The target was a thioredoxin-dependent peroxiredoxin from Pseudomonadota.

Target sequence: MNETMLKIEDKIMQHPVHLTHGATASLSQLVDDYLCVFFYPRANTPGCSQESQDFSSHYEDFKALNCEVVGVSADSLKKQQNFKEKFDMPFELVADTEETLCRAFDVIKEKNMYGKKFMGIERSTFIINQKGDVMLSWRKVKVKDHAEDVLEQVKQLTDES

Starting minibinder sequence: SAEAEEAYLRERARFIVEVAQELLKAVENGAPGTDENYEELLHIFLSWEDAYERFRRENPGIPAPPEIVRNRREAQRLMREIKRKLAERRAQ

Predicted structure:
Amino acid sequence: MNETMLKIEDKIMQHPVHLTHGATASLSQLVDDYLCVFFYPRANTPGCSQESQDFSSHYEDFKALNCEVVGVSADSLKKQQNFKEKFDMPFELVADTEETLCRAFDVIKEKNMYGKKFMGIERSTFIINQKGDVMLSWRKVKVKDHAEDVLEQVKQLTDES
Amino acid sequence: SAEAEEAYLRERARFIVEVAQELLKAVENGAPGTDENYEELLHIFLSWEDAYERFRRENPGIPAPPEIVRNRREAQRLMREIKRKLAERRAQ
Repeated sequence: MNETMLKIEDKIMQHPVHLTHGATASLSQLVDDYLCVFFYPRANTPGCSQESQDFSSHYEDFKALNCEVVGVSADSLKKQQNFKEKFDMPFELVADTEETLCRAFDVIKEKNMYGKKFMGIERSTFIINQKGDVMLSWRKVKVKDHAEDVLEQVKQLTDES
Repeated sequence: SAEAEEAYLRERARFIVEVAQELLKAVENGAPGTDENYEELLHIFLSWEDAYERFRRENPGIPAPPEIVRNRREAQRLMREIKRKLAERRAQ
């Protein structure tokens, strides 16, 4: 069974990542009760911009559930900073230029367009806790209504705990 | 190596032009899913441009490879045309 990721390794949870405010931190330092990690293929493209704005519009609701939000792509720190500033995002973005997080979350997939194959980040979202347990996951994400669905599932998760 | 990276960038630029050519045909034929494919092509092209610009910075003594320059230009032309045609379809 390869469709379920149960736990993020401790070494990944402790791995320093570059945040858009200029410092490094680990995922374990970012997680409140939960951390919502959403992966997007490329900063400042239409779908990625809409997804980021959707998460921004729900950010206070996520925080009310003790769930931090972070966006991840392989774009450079400068491109992530410009992206965050352009859309006035209230959460951090990660410049995963070495693809360490992308590989750990298994979001780099083979894609096919007109018979031509290439590797790229598959739009995905994960809810993890302090221990690195993957509480919820979405793969092959379509942007429409996604952030709202994630928020609703986090609400259910917090109601059951 | 610089030689291996240049070969990769050259082959990737050809790939991008080929995909763009197929996407343009699909748009002209009214095929579904072409907006999504354009966004994917845009992701690929911009990532390629980042890699090419890094190669140029790291190898200032190597002249711009002519095939890469031609294919970058052709990819840009095709993508502008695709974007224009997608916009025309939305207006109809």

Every structure and outcome here reflects how a structure prediction model saw the interface, and none was measured in a laboratory.

The first round tried Tyr52Trp in binder helix 2, where the tyrosine had no consistent contact with the target. The variant scored level with the starting sequence, which remained the working design. Tryptophan found no partner either, so the larger ring probably had nothing to add.

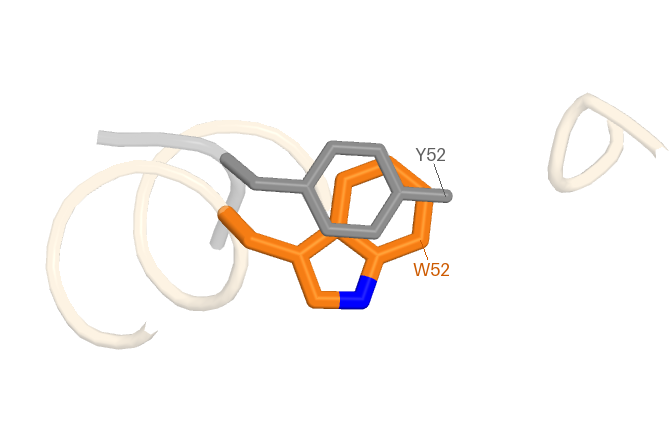
Tyr52Trp, with the old side chain gray and the new one orange; target residues, blue when drawn, are too distant to appear. The close-ups each come from a single predicted structure, whose polar contacts are dashed; the text counts only contacts that most of the models share.

Val19Trp replaced a helix 1 valine that rested against the target's Met113 and Lys116. This was a far poorer predicted binder and was dropped. The complex could no longer be modelled with confidence, so contacts offered no explanation, though the indole may have been too large for the space.

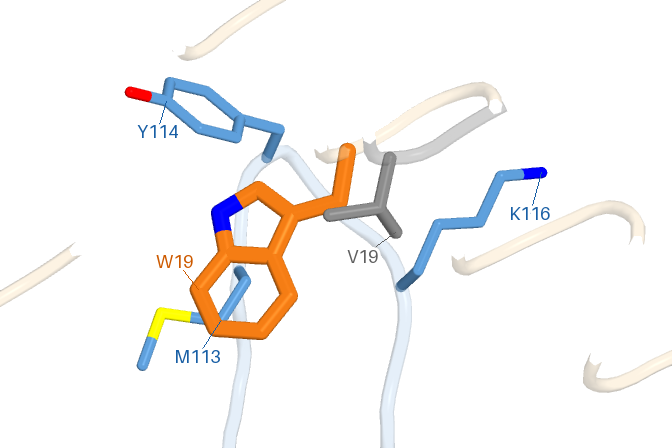
Val19Trp beside target Met113, Tyr114 and Lys116.

Further along helix 1, Ala26Phe enlarged a residue that touched target Tyr114. It scored below the working design and was set aside. Phenylalanine still lay against Tyr114, and the contacts did not explain the loss. Bringing two aromatic rings together evidently did not guarantee a gain.

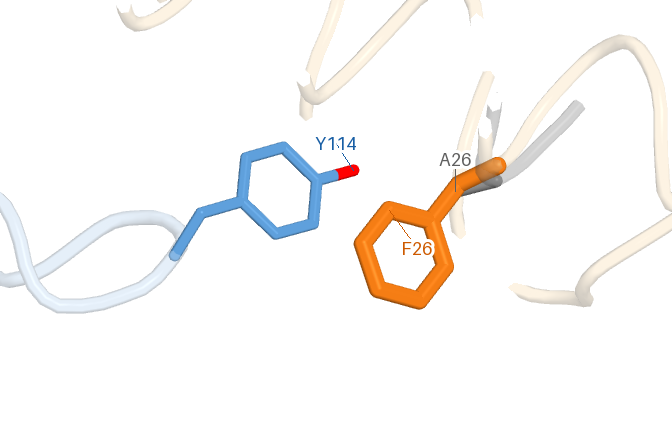
Ala26Phe beside target Tyr114.

Asp50Gln changed a helix 2 aspartate that formed salt bridges with target Arg42 and Lys79, while lying near the like-charged target Asp75. The variant underperformed in silico and was discarded. Glutamine held no lasting contact, and the binder shifted: its Glu39 left target Pro46 and Gly47 for Thr45, its Glu40 came away from target Lys111, and its His43 gained a hydrogen bond to target Arg42. The two salt bridges had probably helped fix the helix in place.

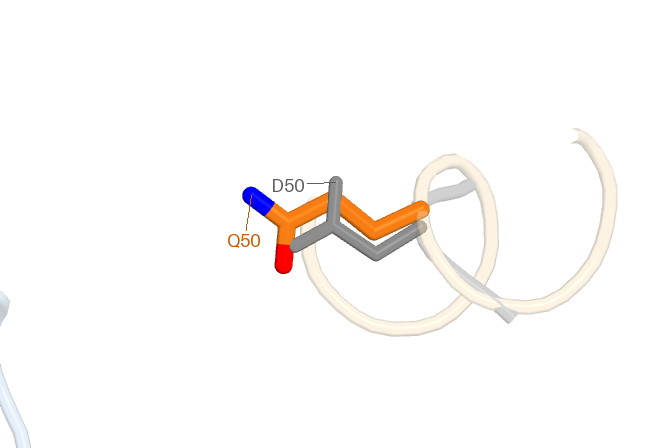
Asp50Gln, with the earlier binder superimposed on the new pose and no target residue near enough to draw.

Val19Tyr returned to the valine lying on target Met113 and Lys116. It scored far below the working design and was not kept. As with tryptophan, no reliable placement of the binder emerged, suggesting that this position had no room for a large aromatic ring.

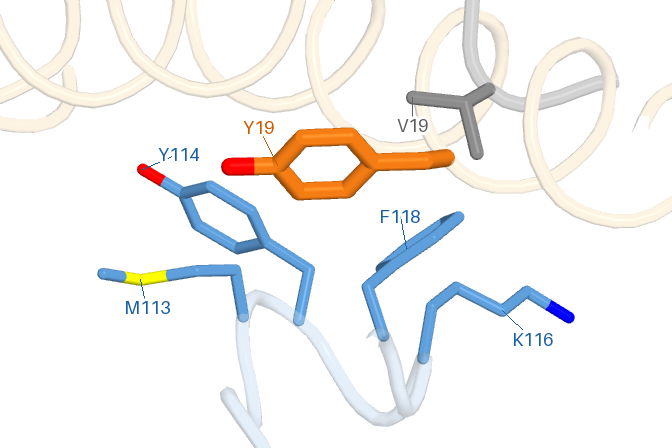
Val19Tyr among target Met113, Tyr114, Lys116 and Phe118.

Pro65Asp/Arg72Gln altered a loop residue and a helix 3 residue, neither in regular contact with the target. The pair made a better predicted binder and became the working design. The new side chains also stayed off the target, but contacts changed elsewhere. Binder Arg12 gained a hydrogen bond to the backbone of target Lys117, and both it and binder Ile16 met target Phe118. Meanwhile, target Tyr114 lost its contact with binder Ala26 and its hydrogen bond with binder Asn37, and binder Glu40 left Phe118. The benefit was presumably indirect and could not be assigned to either replacement alone.

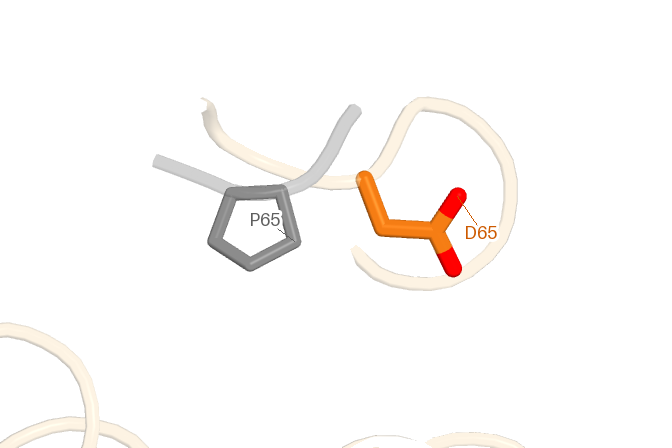
Pro65Asp in the binder loop, with no target residue within drawing range.

Next came Asn37Glu in helix 2, where the asparagine touched target Met113. It outperformed the working design in silico and was carried forward. Glutamate leaned on target Tyr114 and hydrogen-bonded to it, plausibly because the longer side chain brought a good acceptor within reach of the hydroxyl. The gain came even though binder Arg12 left target Phe118 and binder Ser47 lost a hydrogen bond to target Arg42.

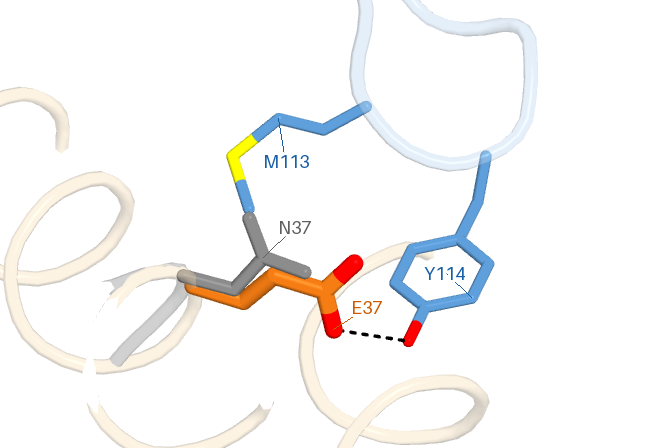
Asn37Glu with target Met113 and Tyr114.

Lys83Glu reversed a charge in helix 3, at a residue with no regular target partner. Predicted binding was about the same, and the lysine stayed. Glutamate likewise remained off the interface, and although binder Ser47 regained its hydrogen bond to target Arg42, no clear benefit followed.

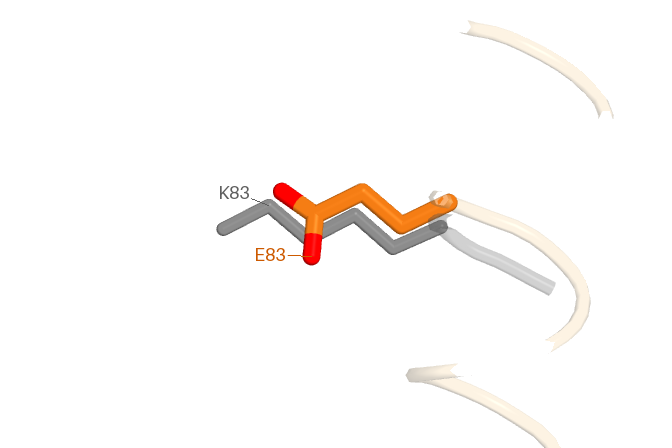
Lys83Glu, with no target residue close enough to show.

Glu39Gln neutralized a helix 2 glutamate that sat against target Pro46 and hydrogen-bonded to the backbone of target Gly47. The result was a poorer predicted binder and was not adopted. Glutamine kept the Pro46 contact but lost the hydrogen bond, perhaps because a neutral amide accepts a bond from a backbone NH less strongly than a carboxylate does.

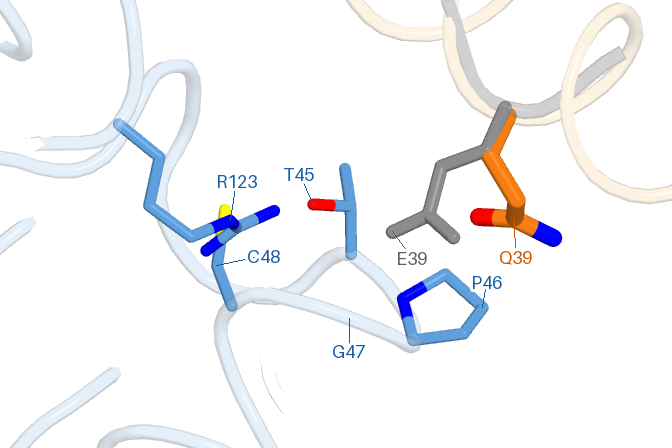
Glu39Gln near target Thr45, Pro46, Gly47, Cys48 and Arg123.

Glu39Asp shortened the same partner of target Pro46 and Gly47 while keeping its charge. It too scored below the working design, so glutamate remained. Aspartate traded both contacts for a salt bridge with target Arg123, and binder Leu42 picked up Pro46. Together, the two rounds suggested that both length and charge mattered here.

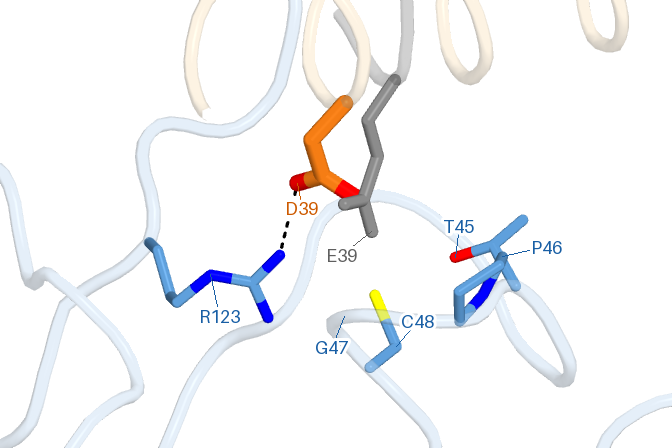
Glu39Asp near target Pro46, Gly47 and Arg123.

Early in helix 1, Glu5Arg replaced a residue that made no persistent target contact. The variant performed much like the working design in silico and was not retained. Arginine did not engage the target either, which probably explained why the charge reversal mattered little.

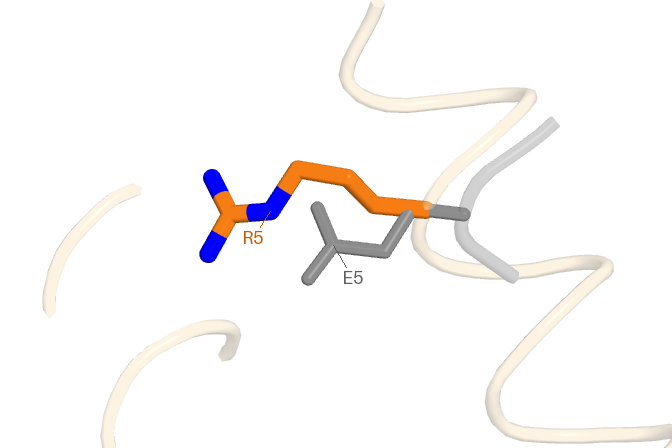
Glu5Arg, with no target residue near enough to appear.

Ile16Pro changed the helix 1 isoleucine resting on target Phe118. It underperformed in silico and was dropped. Proline did not maintain that contact, and binder Leu41 lost its hold on target Met113. Because proline lacks the backbone NH used in helical hydrogen bonds, it may have disturbed the helix as well as removing hydrophobic surface.

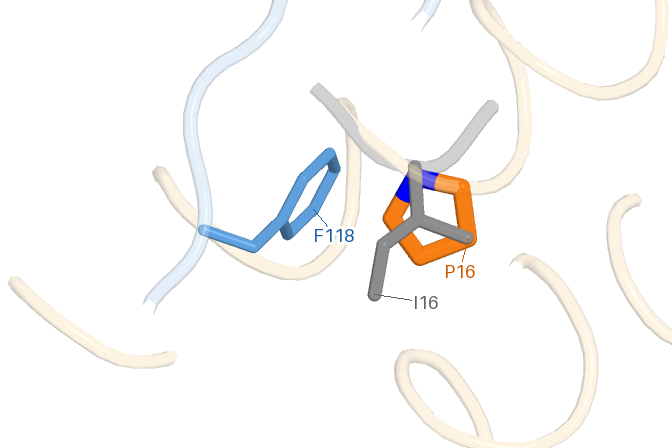
Ile16Pro beside target Phe118.

Glu18Leu/Leu46His involved both interface helices. Binder Glu18 lay along target Lys116 and formed a salt bridge with it, while binder Leu46 rested on target Arg42. The pair scored far below the working design and was discarded. Leu18 only grazed Lys116, whereas His46 still contacted Arg42. The lost salt bridge was a plausible cause, but the histidine could also have contributed.

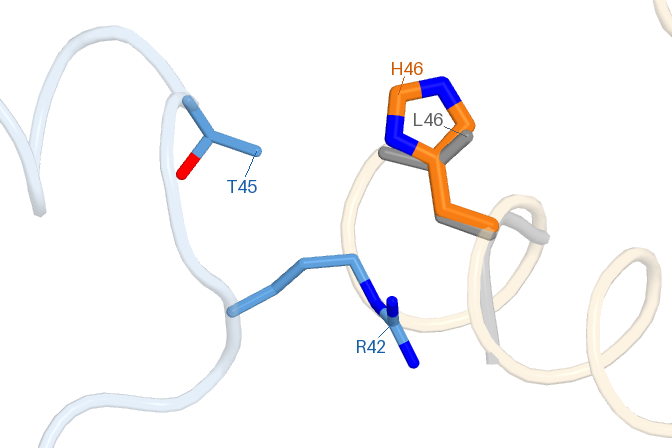
Leu46His with target Arg42 and Thr45.

Glu39Asp/Glu40Asp shortened two neighbouring acids, the first touching target Pro46 and Gly47, the second target Lys111 and Met113. This gave a poorer predicted binder, and both glutamates stayed. Binder Asp39 lost Pro46 but kept the Gly47 hydrogen bond and paired with target Arg123. Binder Asp40 kept its contacts and added a salt bridge to Lys111, while binder Arg12 returned to target Phe118. The added salt bridges thus brought no net gain. Since Glu39Asp had already underperformed alone, the effect of Glu40Asp remained unclear.

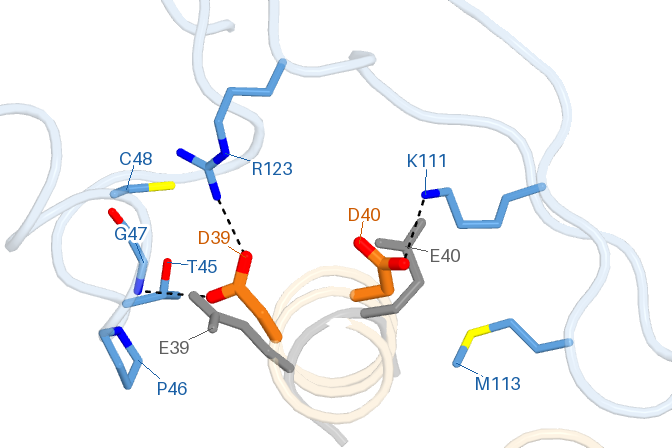
Glu39Asp/Glu40Asp with target Pro46, Gly47, Lys111, Met113 and Arg123.

Arg12Gln replaced the helix 1 arginine that hydrogen-bonded to the backbone of target Lys117. It scored above the working design and took its place. Glutamine gave up that bond and settled against target Phe118, and binder Ser47 regained its hydrogen bond to target Arg42. A shorter, neutral side chain may have suited this lysine-rich stretch of the target better than another positive charge.

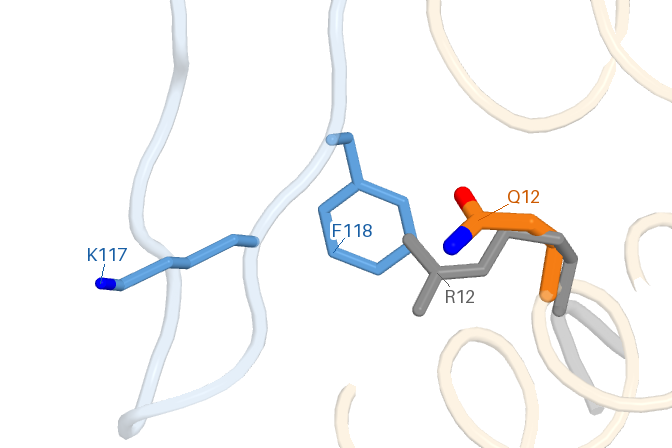
Arg12Gln beside target Lys117 and Phe118.

His43Glu/Asp50Tyr changed two helix 2 residues. The histidine touched target Pro41, Arg42 and Thr45 and hydrogen-bonded to Thr45, while the aspartate bridged target Arg42 and Lys79. The variant underperformed in silico and was set aside. Glutamate retained its packing with Pro41 and Thr45 and gained a salt bridge to target Arg123, but lost the hydrogen bond and the Arg42 contact. Tyrosine simply lay against Lys79, and binder Glu40 left target Lys111. Looser engagement of Arg42 was a likely cost, though the two effects could not be separated.

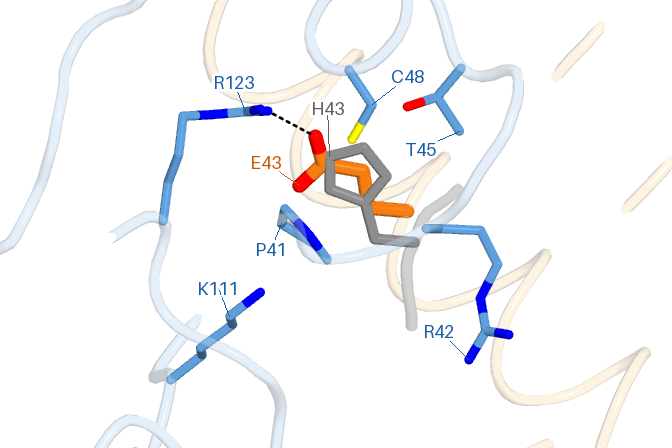
His43Glu among target Pro41, Arg42, Thr45, Cys48, Lys111 and Arg123.

Glu18Lys/Glu37Lys reversed two charges: binder Glu18 paired with target Lys116, and binder Glu37 touched target Met113 and hydrogen-bonded to target Tyr114. The outcome was a far poorer predicted binder, which was not kept. Lys18 now faced the like charge of Lys116, and Lys37 touched only Tyr114, without the hydrogen bond. Binder Gln12 and Ile16 also left target Phe118, and binder Glu40 left target Lys111. Repulsion from the target's lysines probably loosened this patch, although neither replacement was tested alone.

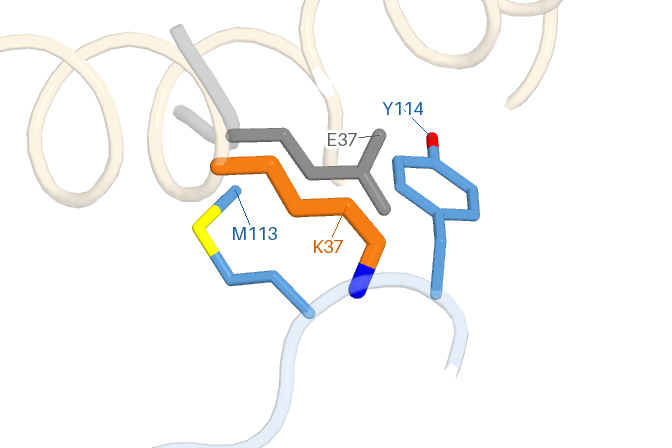
Glu37Lys with target Met113 and Tyr114.

Asp50Trp revisited the aspartate that bridged target Arg42 and Lys79. It scored below the working design and was dropped. Tryptophan lay against Lys79 but could form neither salt bridge. Glutamine, tyrosine and tryptophan all lacked the negative charge, making its loss the simplest shared explanation.

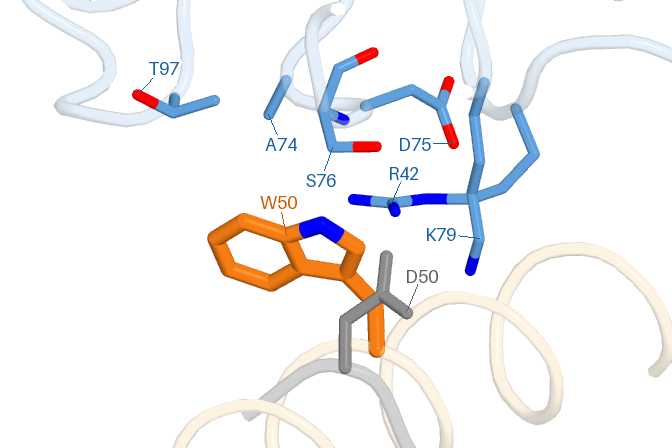
Asp50Trp near target Arg42, Asp75 and Lys79.

The best design overall carried Arg12Gln/Asn37Glu/Pro65Asp/Arg72Gln. It was a far better predicted binder than the starting sequence, and its interface was modelled with confidence.

Final sequence: SAEAEEAYLREQARFIVEVAQELLKAVENGAPGTDEEYEELLHIFLSWEDAYERFRRENPGIPADPEIVRNQREAQRLMREIKRKLAERRAQ

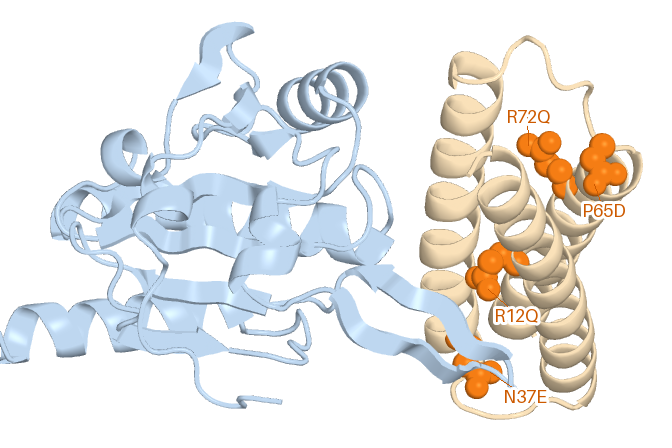
The whole final complex, with the target pale blue, the binder pale orange and side chains that differ from the start as orange spheres.

The predictions favored a binder that covered two target patches with helices 1 and 2. At target Met113, Tyr114, Lys116 and Phe118, binder Phe15, Ile16, Val19, Leu41 and Ile44 supplied hydrophobic packing, with compact valine preferred at 19. Around them, the favored binder residues were a neutral glutamine at 12, a glutamate at 18 facing target Lys116, and a glutamate at 37 hydrogen-bonding to target Tyr114.

At the second patch, target Pro41 to Gly47 together with Lys79, the predictions favored an aspartate at binder position 50 to pair with target Arg42 and Lys79. They also preferred glutamate to glutamine or aspartate at binder position 39, although its hydrogen bond to target Gly47 was absent from the final model. Binder Leu42, His43, Leu46 and Ser47 completed this surface.

The changes to avoid, by these predictions, were large aromatics at binder positions 19, 26 and 50, proline at 16, and removal or reversal of the acids facing the target's basic residues. Single replacements away from the interface made little difference, but Pro65Asp/Arg72Gln showed that residues without direct contact could still improve predicted binding.